Side-chain substitutions in a minibinder for an Agarivorans CBS domain protein

The starting design is a 90-residue minibinder that lays its strands and adjoining loops against a CBS domain-containing protein from Agarivorans. All structures and binding outcomes here are computed predictions, not measurements.

Target sequence: MNIKDIMQTRVVTVGMDQRLFDIKDIFDNVSFHHLVVLDDEDAVVGVLTESDLLASLSPYLGKAAESQRDVHTLTQRVHHVMTRQPLCCDANTSISDAGRSLVDKGISCLPVIDEHNKLLGLVTWRDVLACLLVNNDN

Starting design: MSPRERRARELAEALGSEDIEIDRGNLTARGKNITIYLLRTADGSYKAVVFRRYRDEDGEEVSETEELPLSDPEDIAKVKEALEEVRRQQ

Computed backbone of the complex, before any changes:
Amino acid sequence: MNIKDIMQTRVVTVGMDQRLFDIKDIFDNVSFHHLVVLDDEDAVVGVLTESDLLASLSPYLGKAAESQRDVHTLTQRVHHVMTRQPLCCDANTSISDAGRSLVDKGISCLPVIDEHNKLLGLVTWRDVLACLLVNNDN
Amino acid sequence: MSPRERRARELAEALGSEDIEIDRGNLTARGKNITIYLLRTADGSYKAVVFRRYRDEDGEEVSETEELPLSDPEDIAKVKEALEEVRRQQ
């Protein structure tokens, strides 16, 4: 069983120039916590997690001490806050190797790409865990 | 025109909506209390994220979200209904 058998092929992507207020609005209201960032030629250029987003926004947003500077953090673009050059894997990577990479690198997801750096899918630690749990359950 | 913007224009045309705003390939439709994001997925398709905001019987603001893949004809129909709802709020 390889990454192609468990990867999320409907993973949501965003462009480099999308504003963080849209990203925050999306993350606040959906069940996924990772976005893959593509350039205009559909090459993978980054990843953005909900945790990364929150770390880049003012902690005063929506609070009494909020200022215009705090609101301005929402006008940043995806490429200002994304993780550049994310660790990726190919579709034939084993589940164990992917899981080991996630643990060893302290990261939560791996974009799955082809030989031309085009996105095929995404694997998260949750996907790996779900796969391992199915193998242990009858 | 970039491939990303071309695809966005093609999607807006296919959905038949004048209420979809395209900004550098990003697609959004906004009504008074409904917002729709059309987001490209890795399989080359799109997913709609549809937010609705309203007040409940106690006057509290409530949000509801639907995630609708555009590869499923039944979900495409729901997206078109949501776009019609945006149009009615214009």

The binder's strands cover the target helix bearing D22, D25, I26 and N29. Binder loop residues R40, A42 and D43 form backbone-to-backbone hydrogen bonds with target T13, V11 and T9, respectively, and the binder's first helix meets the acidic target loop from D40 to D42. Each round substitutes binder residues in the template, which is the best design so far.

Round 1. Is the variant with A to I at position 42 predicted to outperform the template at binding?

Result: No, it is predicted to underperform. In its loop, binder A42 touches target L119 and hydrogen-bonds to the V11 backbone. Isoleucine keeps both interactions and also presses against target T9, V11, L120 and G121, but neighboring binder T41 loses its packing with target R10 and V12. The branched side chain may gain its contacts at the expense of the loop's fit. Alanine stays.

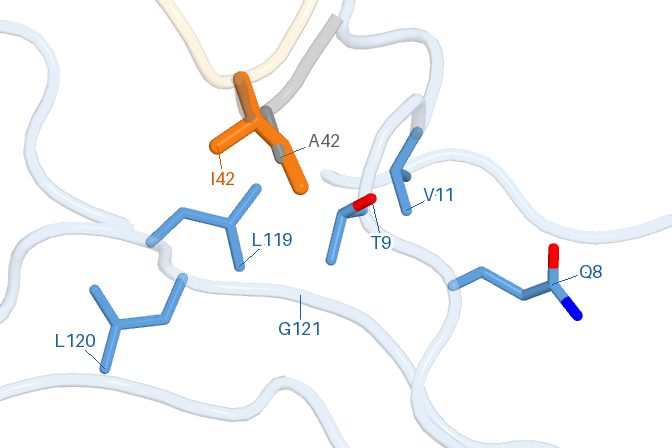
A to I at position 42, with the old side chain in gray, the new one in orange and target residues, including V11 and L119, in blue. Dashes in these pictures mark polar contacts in a single prediction; the description keeps to bonds found in a majority of the models.

Round 2. If we change S to E at position 71, do we lose predicted affinity?

Result: No, predicted affinity is about the same. The binder's loop serine hydrogen-bonds to target R10, and glutamate forms a salt bridge there instead. The added attraction may be offset by the cost of ordering and partly dehydrating a longer, charged side chain. The template keeps serine.

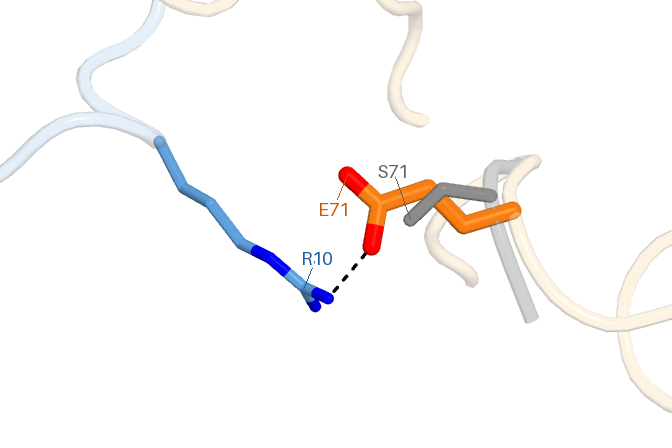
S to E at position 71, beside target R10.

Round 3. How does a binder with R to P at position 24 and T to V at position 65 compare with the template?

Result: It is predicted to underperform by a wide margin. Binder R24 lies against target D17 and forms a salt bridge with it, whereas proline finds no lasting contact. On the binder's fifth strand, valine still touches target N29 but lacks the hydroxyl for threonine's hydrogen bonds to it. Either loss could matter, and neither substitution is kept.

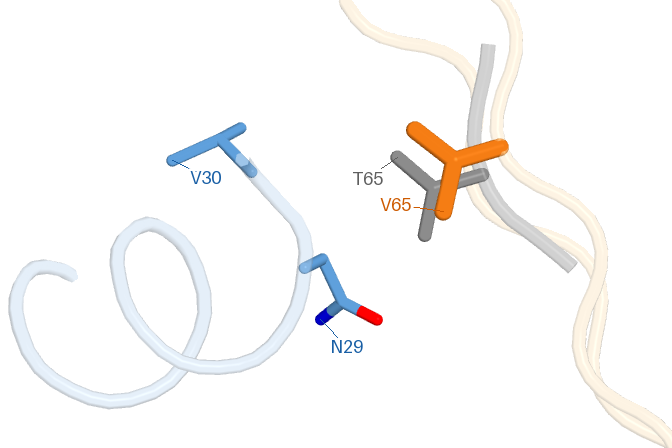
T to V at position 65, with target N29 and V30.

Round 4. What consequence does V to R at position 49 have for modeled binding?

Result: Modeled binding becomes much weaker. V49, on the binder's fourth strand, makes a nonpolar contact with target V30. The arginine variant cannot be placed reliably on the target, so its contacts are unknown. A long, charged side chain plausibly fits poorly against this small hydrophobic patch. Valine stays.

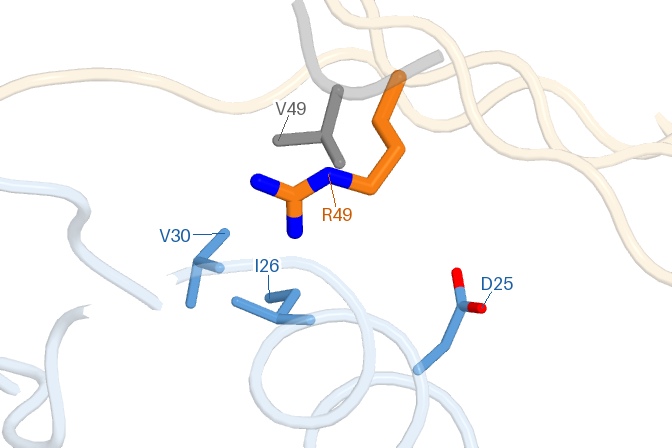
V to R at position 49, with target D25, I26 and V30.

Round 5. What do N to L at position 26 and L to Y at position 39 together do to predicted binding?

Result: They are predicted to impair it severely. On the template's strands, N26 rests against target Q18, and L39 against target V12 and I26. The variant has no dependable bound arrangement. Tyrosine might crowd the nonpolar site that leucine fills, but the two effects cannot be separated. Both substitutions are dropped.

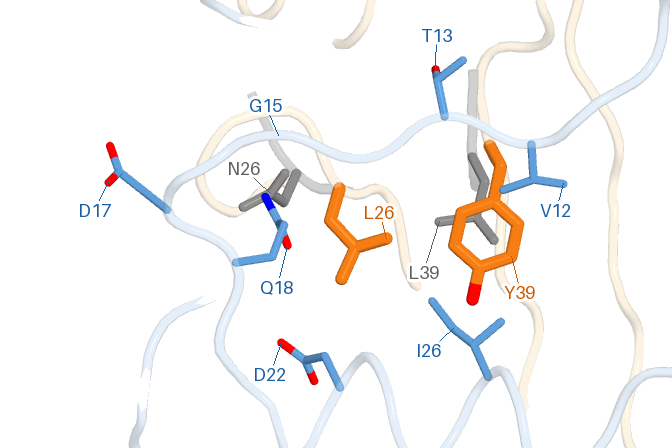
N to L at position 26 and L to Y at position 39, with target residues including V12, Q18 and I26.

Round 6. With R to P at position 24 alone, is predicted binding tightened or loosened?

Result: Greatly loosened, according to the prediction. Proline cannot replace the salt bridge from binder R24 to target D17, and the variant's placement is uncertain. This substitution is therefore enough for a drop like that in round 3, leaving the effect of valine at position 65 unresolved. Proline also restricts the backbone, so a distorted loop is as plausible a cause as the missing charge. Arginine stays.

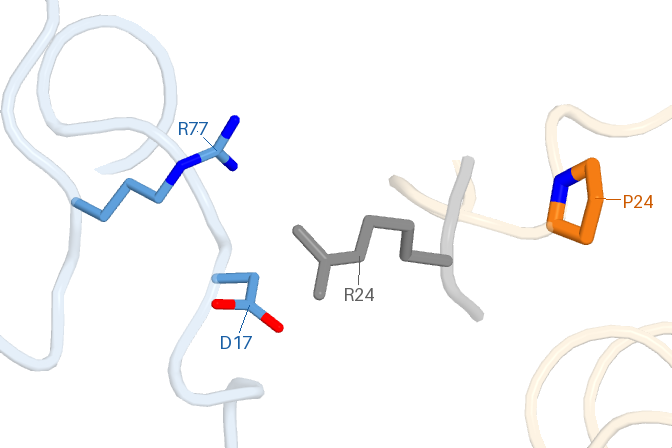
R to P at position 24, with the variant overlaid on the template's pose near target D17 and R77.

Round 7. Is the variant with Y to R at position 37 expected to outperform the template?

Result: No, it is expected to do far worse. From the binder's third strand, Y37 lies across target D22, D25 and I26 and hydrogen-bonds to both aspartates. Arginine might seem suited to those acids, yet the variant yields no trustworthy complex. Positive charge apparently cannot replace a flat ring that combines packing with hydrogen bonding. Tyrosine stays.

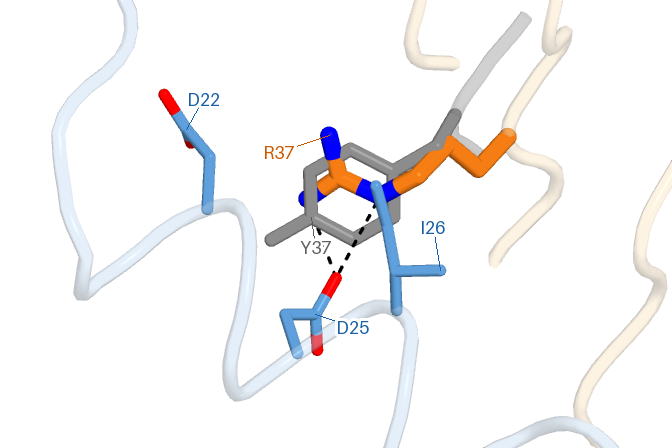
Y to R at position 37, with target D22, D25 and I26.

Round 8. If we change N to F at position 26, do we lose predicted affinity?

Result: No, we gain predicted affinity. Asparagine, on the binder's second strand, touches only target Q18, while phenylalanine also reaches target D22 and I26. A nonpolar ring of this size probably fills the space beside the target helix well. Elsewhere, binder R4 gains hydrogen bonds to the backbone of target L38 and D39, and binder P3 leaves target E41. This variant becomes the template.

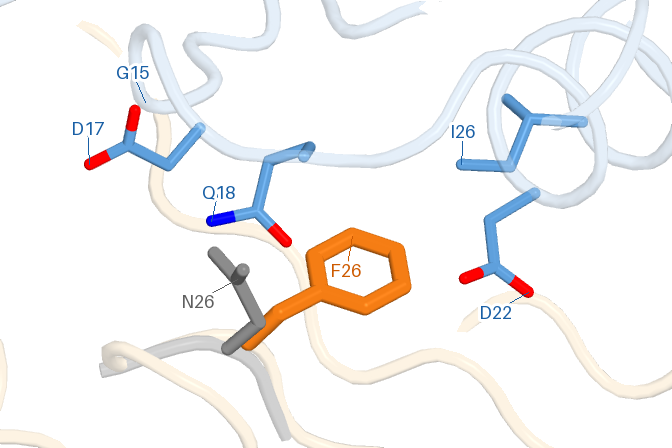
N to F at position 26, with target residues including Q18, D22 and I26.

Round 9. How does a binder with R to V at position 30 and E to V at position 67 fare against the template?

Result: It is predicted to fall far short. On the template's strands, R30 forms a salt bridge with target D22, and E67 leans on target V30. With two valines, the bound position is unresolved. Losing the charge pair is a plausible cost, but shortening the side chain at position 67 may also contribute. Neither is carried forward.

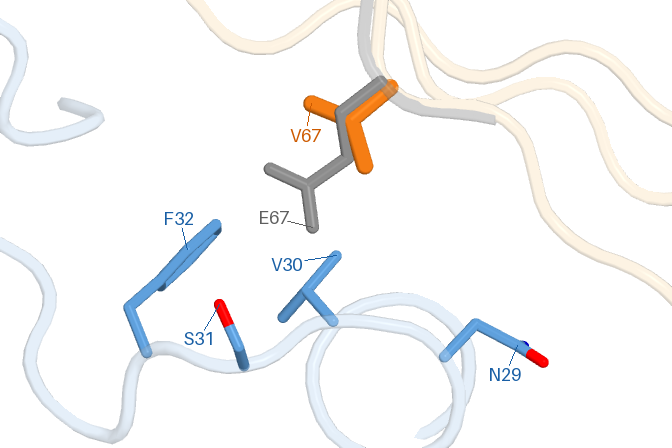
E to V at position 67, with the variant overlaid on the template's pose near target N29, V30, S31 and F32.

Round 10. What consequence do R to V at position 30 and D to N at position 43 have for computed binding?

Result: Computed binding becomes far weaker. Neither new residue keeps a consistent hold on the target. The salt bridge from binder R30 to target D22 disappears, as do binder D43's packing and backbone hydrogen bond with target T9. Binder R24 now touches target F21 and D22, suggesting a shifted interface. Two poor results cast suspicion on removing R30, though neither isolates it. The template is unchanged.

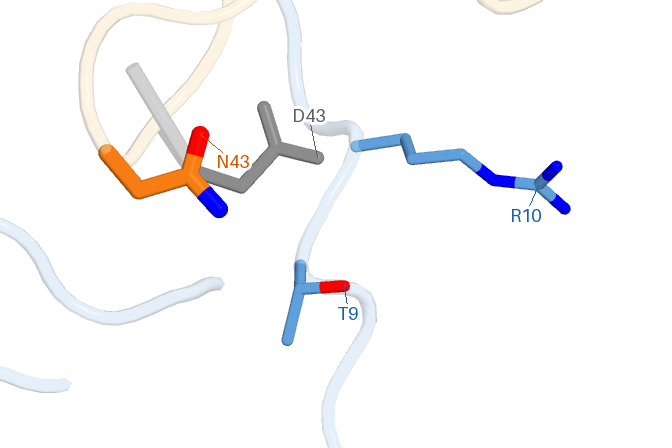
D to N at position 43, with target T9 and R10.

Round 11. What do Y to H at position 37 and A to W at position 42 do to predicted binding?

Result: They impair predicted binding greatly. In the template, Y37 covers target D22, D25 and I26 and hydrogen-bonds to D25, while A42 sits by target V11 and L119. No reliable pose emerges for the variant. Histidine may cover too little of the helix, tryptophan may crowd the loop, or both. The pair is set aside.

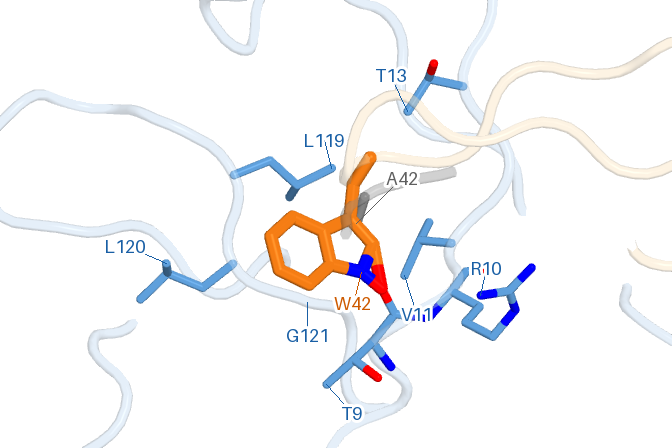
A to W at position 42, with target residues including T9, V11 and L119.

Round 12. With R to D at position 40, is modeled binding tightened or loosened?

Result: Tightened, by the look of the model. Binder R40's salt bridge to target D42 is lost, but aspartate preserves the backbone pairing with target T13. Binder D43 and P69 gain contact with target R10, and binder E67 gains a hydrogen bond to target S31, while binder T65 loses one to the target N29 backbone. The shorter, acidic residue may help the loop settle near the positive target R10, though the contacts do not establish a cause. This variant becomes the template.

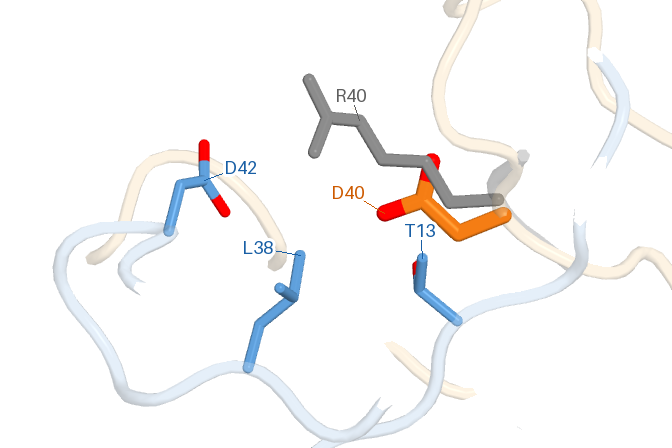
R to D at position 40, with target T13, L38 and D42.

Round 13. Is the variant with F to W at position 26 predicted to outperform the template?

Result: No, it is predicted to underperform badly. Tryptophan retains phenylalanine's contacts with target Q18, D22 and I26 and adds target V14, while binder D43 loses touch with target R10. These modest changes do not explain so large a drop, although the larger ring may exceed the available room. Phenylalanine stays.

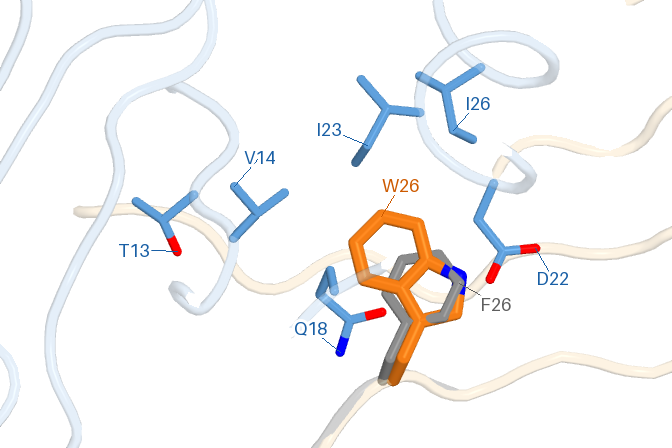
F to W at position 26, with target residues including V14, Q18, D22 and I26.

Round 14. If we change P to Y at position 3, do we lose predicted affinity?

Result: Yes, predicted affinity falls sharply. P3, at the start of the binder's first helix, rests against target D42 in this template. The tyrosine variant is too uncertainly positioned to show new contacts. Compact, rigid proline often suits the beginning of a helix, and a bulky ring may disturb its approach to the target loop. Proline stays.

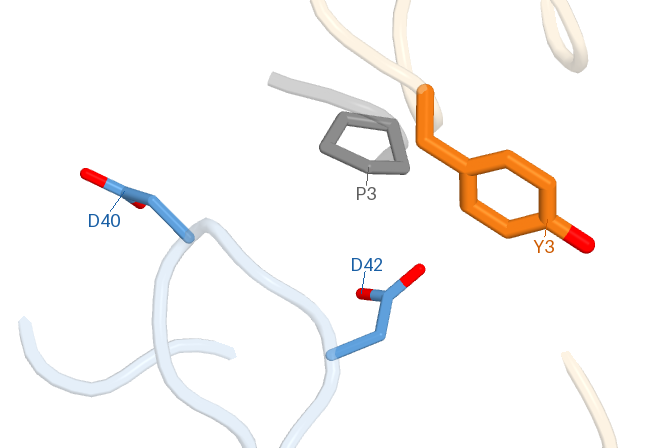
P to Y at position 3, with target D40 and D42.

Round 15. How does a binder with R to I at position 7 and A to I at position 42 measure up to the template?

Result: It is expected to bind far less well. Isoleucine cannot reproduce the salt bridge from R7, on the binder's first helix, to target D42, and at binder position 42 it adds bulk beside target V11 and L119. No convincing complex is obtained. The position 42 substitution is unfavorable alone in round 1, and losing the bridge may add to that cost. Neither is kept.

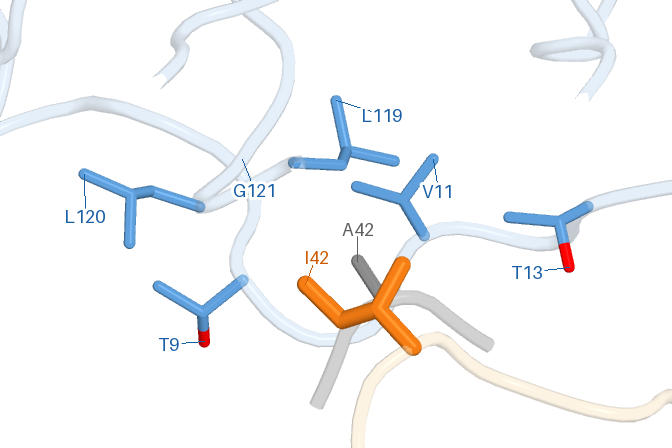
A to I at position 42, with target residues including V11, T13 and L119.

Round 16. What consequence do F to I at position 51 and P to L at position 69 have for predicted binding?

Result: Predicted binding becomes stronger. Each position keeps its partner, binder I51 touching target N29 and binder L69 touching target R10. Elsewhere, binder R53 gains a salt bridge to target D25, and binder Y37 and S63 gain hydrogen bonds to target D22 and N29, respectively, while binder S45 loses one to target R10. Isoleucine may make room for its neighbors, and leucine may suit a strand better than proline, but neither can be credited alone. Both are carried forward.

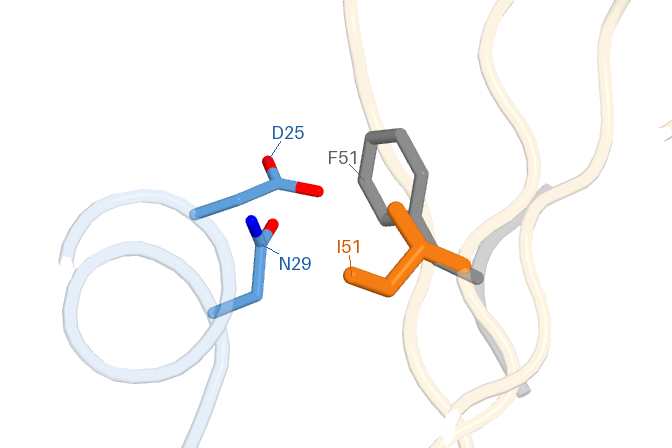
F to I at position 51, with target D25 and N29.

The best design combines N to F at position 26, R to D at position 40, F to I at position 51 and P to L at position 69. It is predicted to bind far better than the start, with a confidently modeled interface.

Final design: MSPRERRARELAEALGSEDIEIDRGFLTARGKNITIYLLDTADGSYKAVVIRRYRDEDGEEVSETEELLLSDPEDIAKVKEALEEVRRQQ

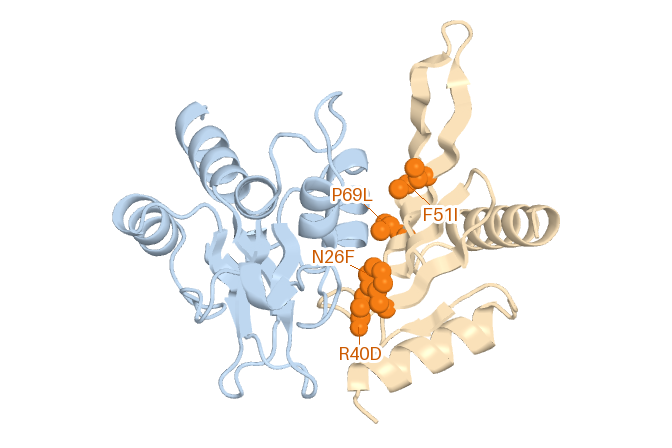
The final complex, with the target in pale blue, the binder in pale orange and side chains that differ from the start as orange spheres.

Against the target helix and its flanking loops, the predictions favor closely fitted packing with polar partners for the acids. Binder F26, Y37 and L39 gather around target I26, and binder V49 meets target V30. Binder R30 and R53 pair with target D22 and D25, which also hydrogen-bond to the tyrosine. Binder I51 and L69 are favored as a pair.

Along target T9 to T13, the predictions favor a binder loop paired backbone to backbone, with aspartate over arginine at position 40 and a small alanine at 42. They also support keeping binder P3 and R24, although the final R24 no longer bridges to target D17. The case for binder R7, R30, L39 and D43 rests on their contacts and on paired substitutions only.

The predictions disfavor arginine at binder positions 37 and 49, proline at 24, tyrosine at 3, tryptophan at 26 and added bulk at 42. At positions 26 and 42, they favor a side chain that fits over a larger one that touches more of the target.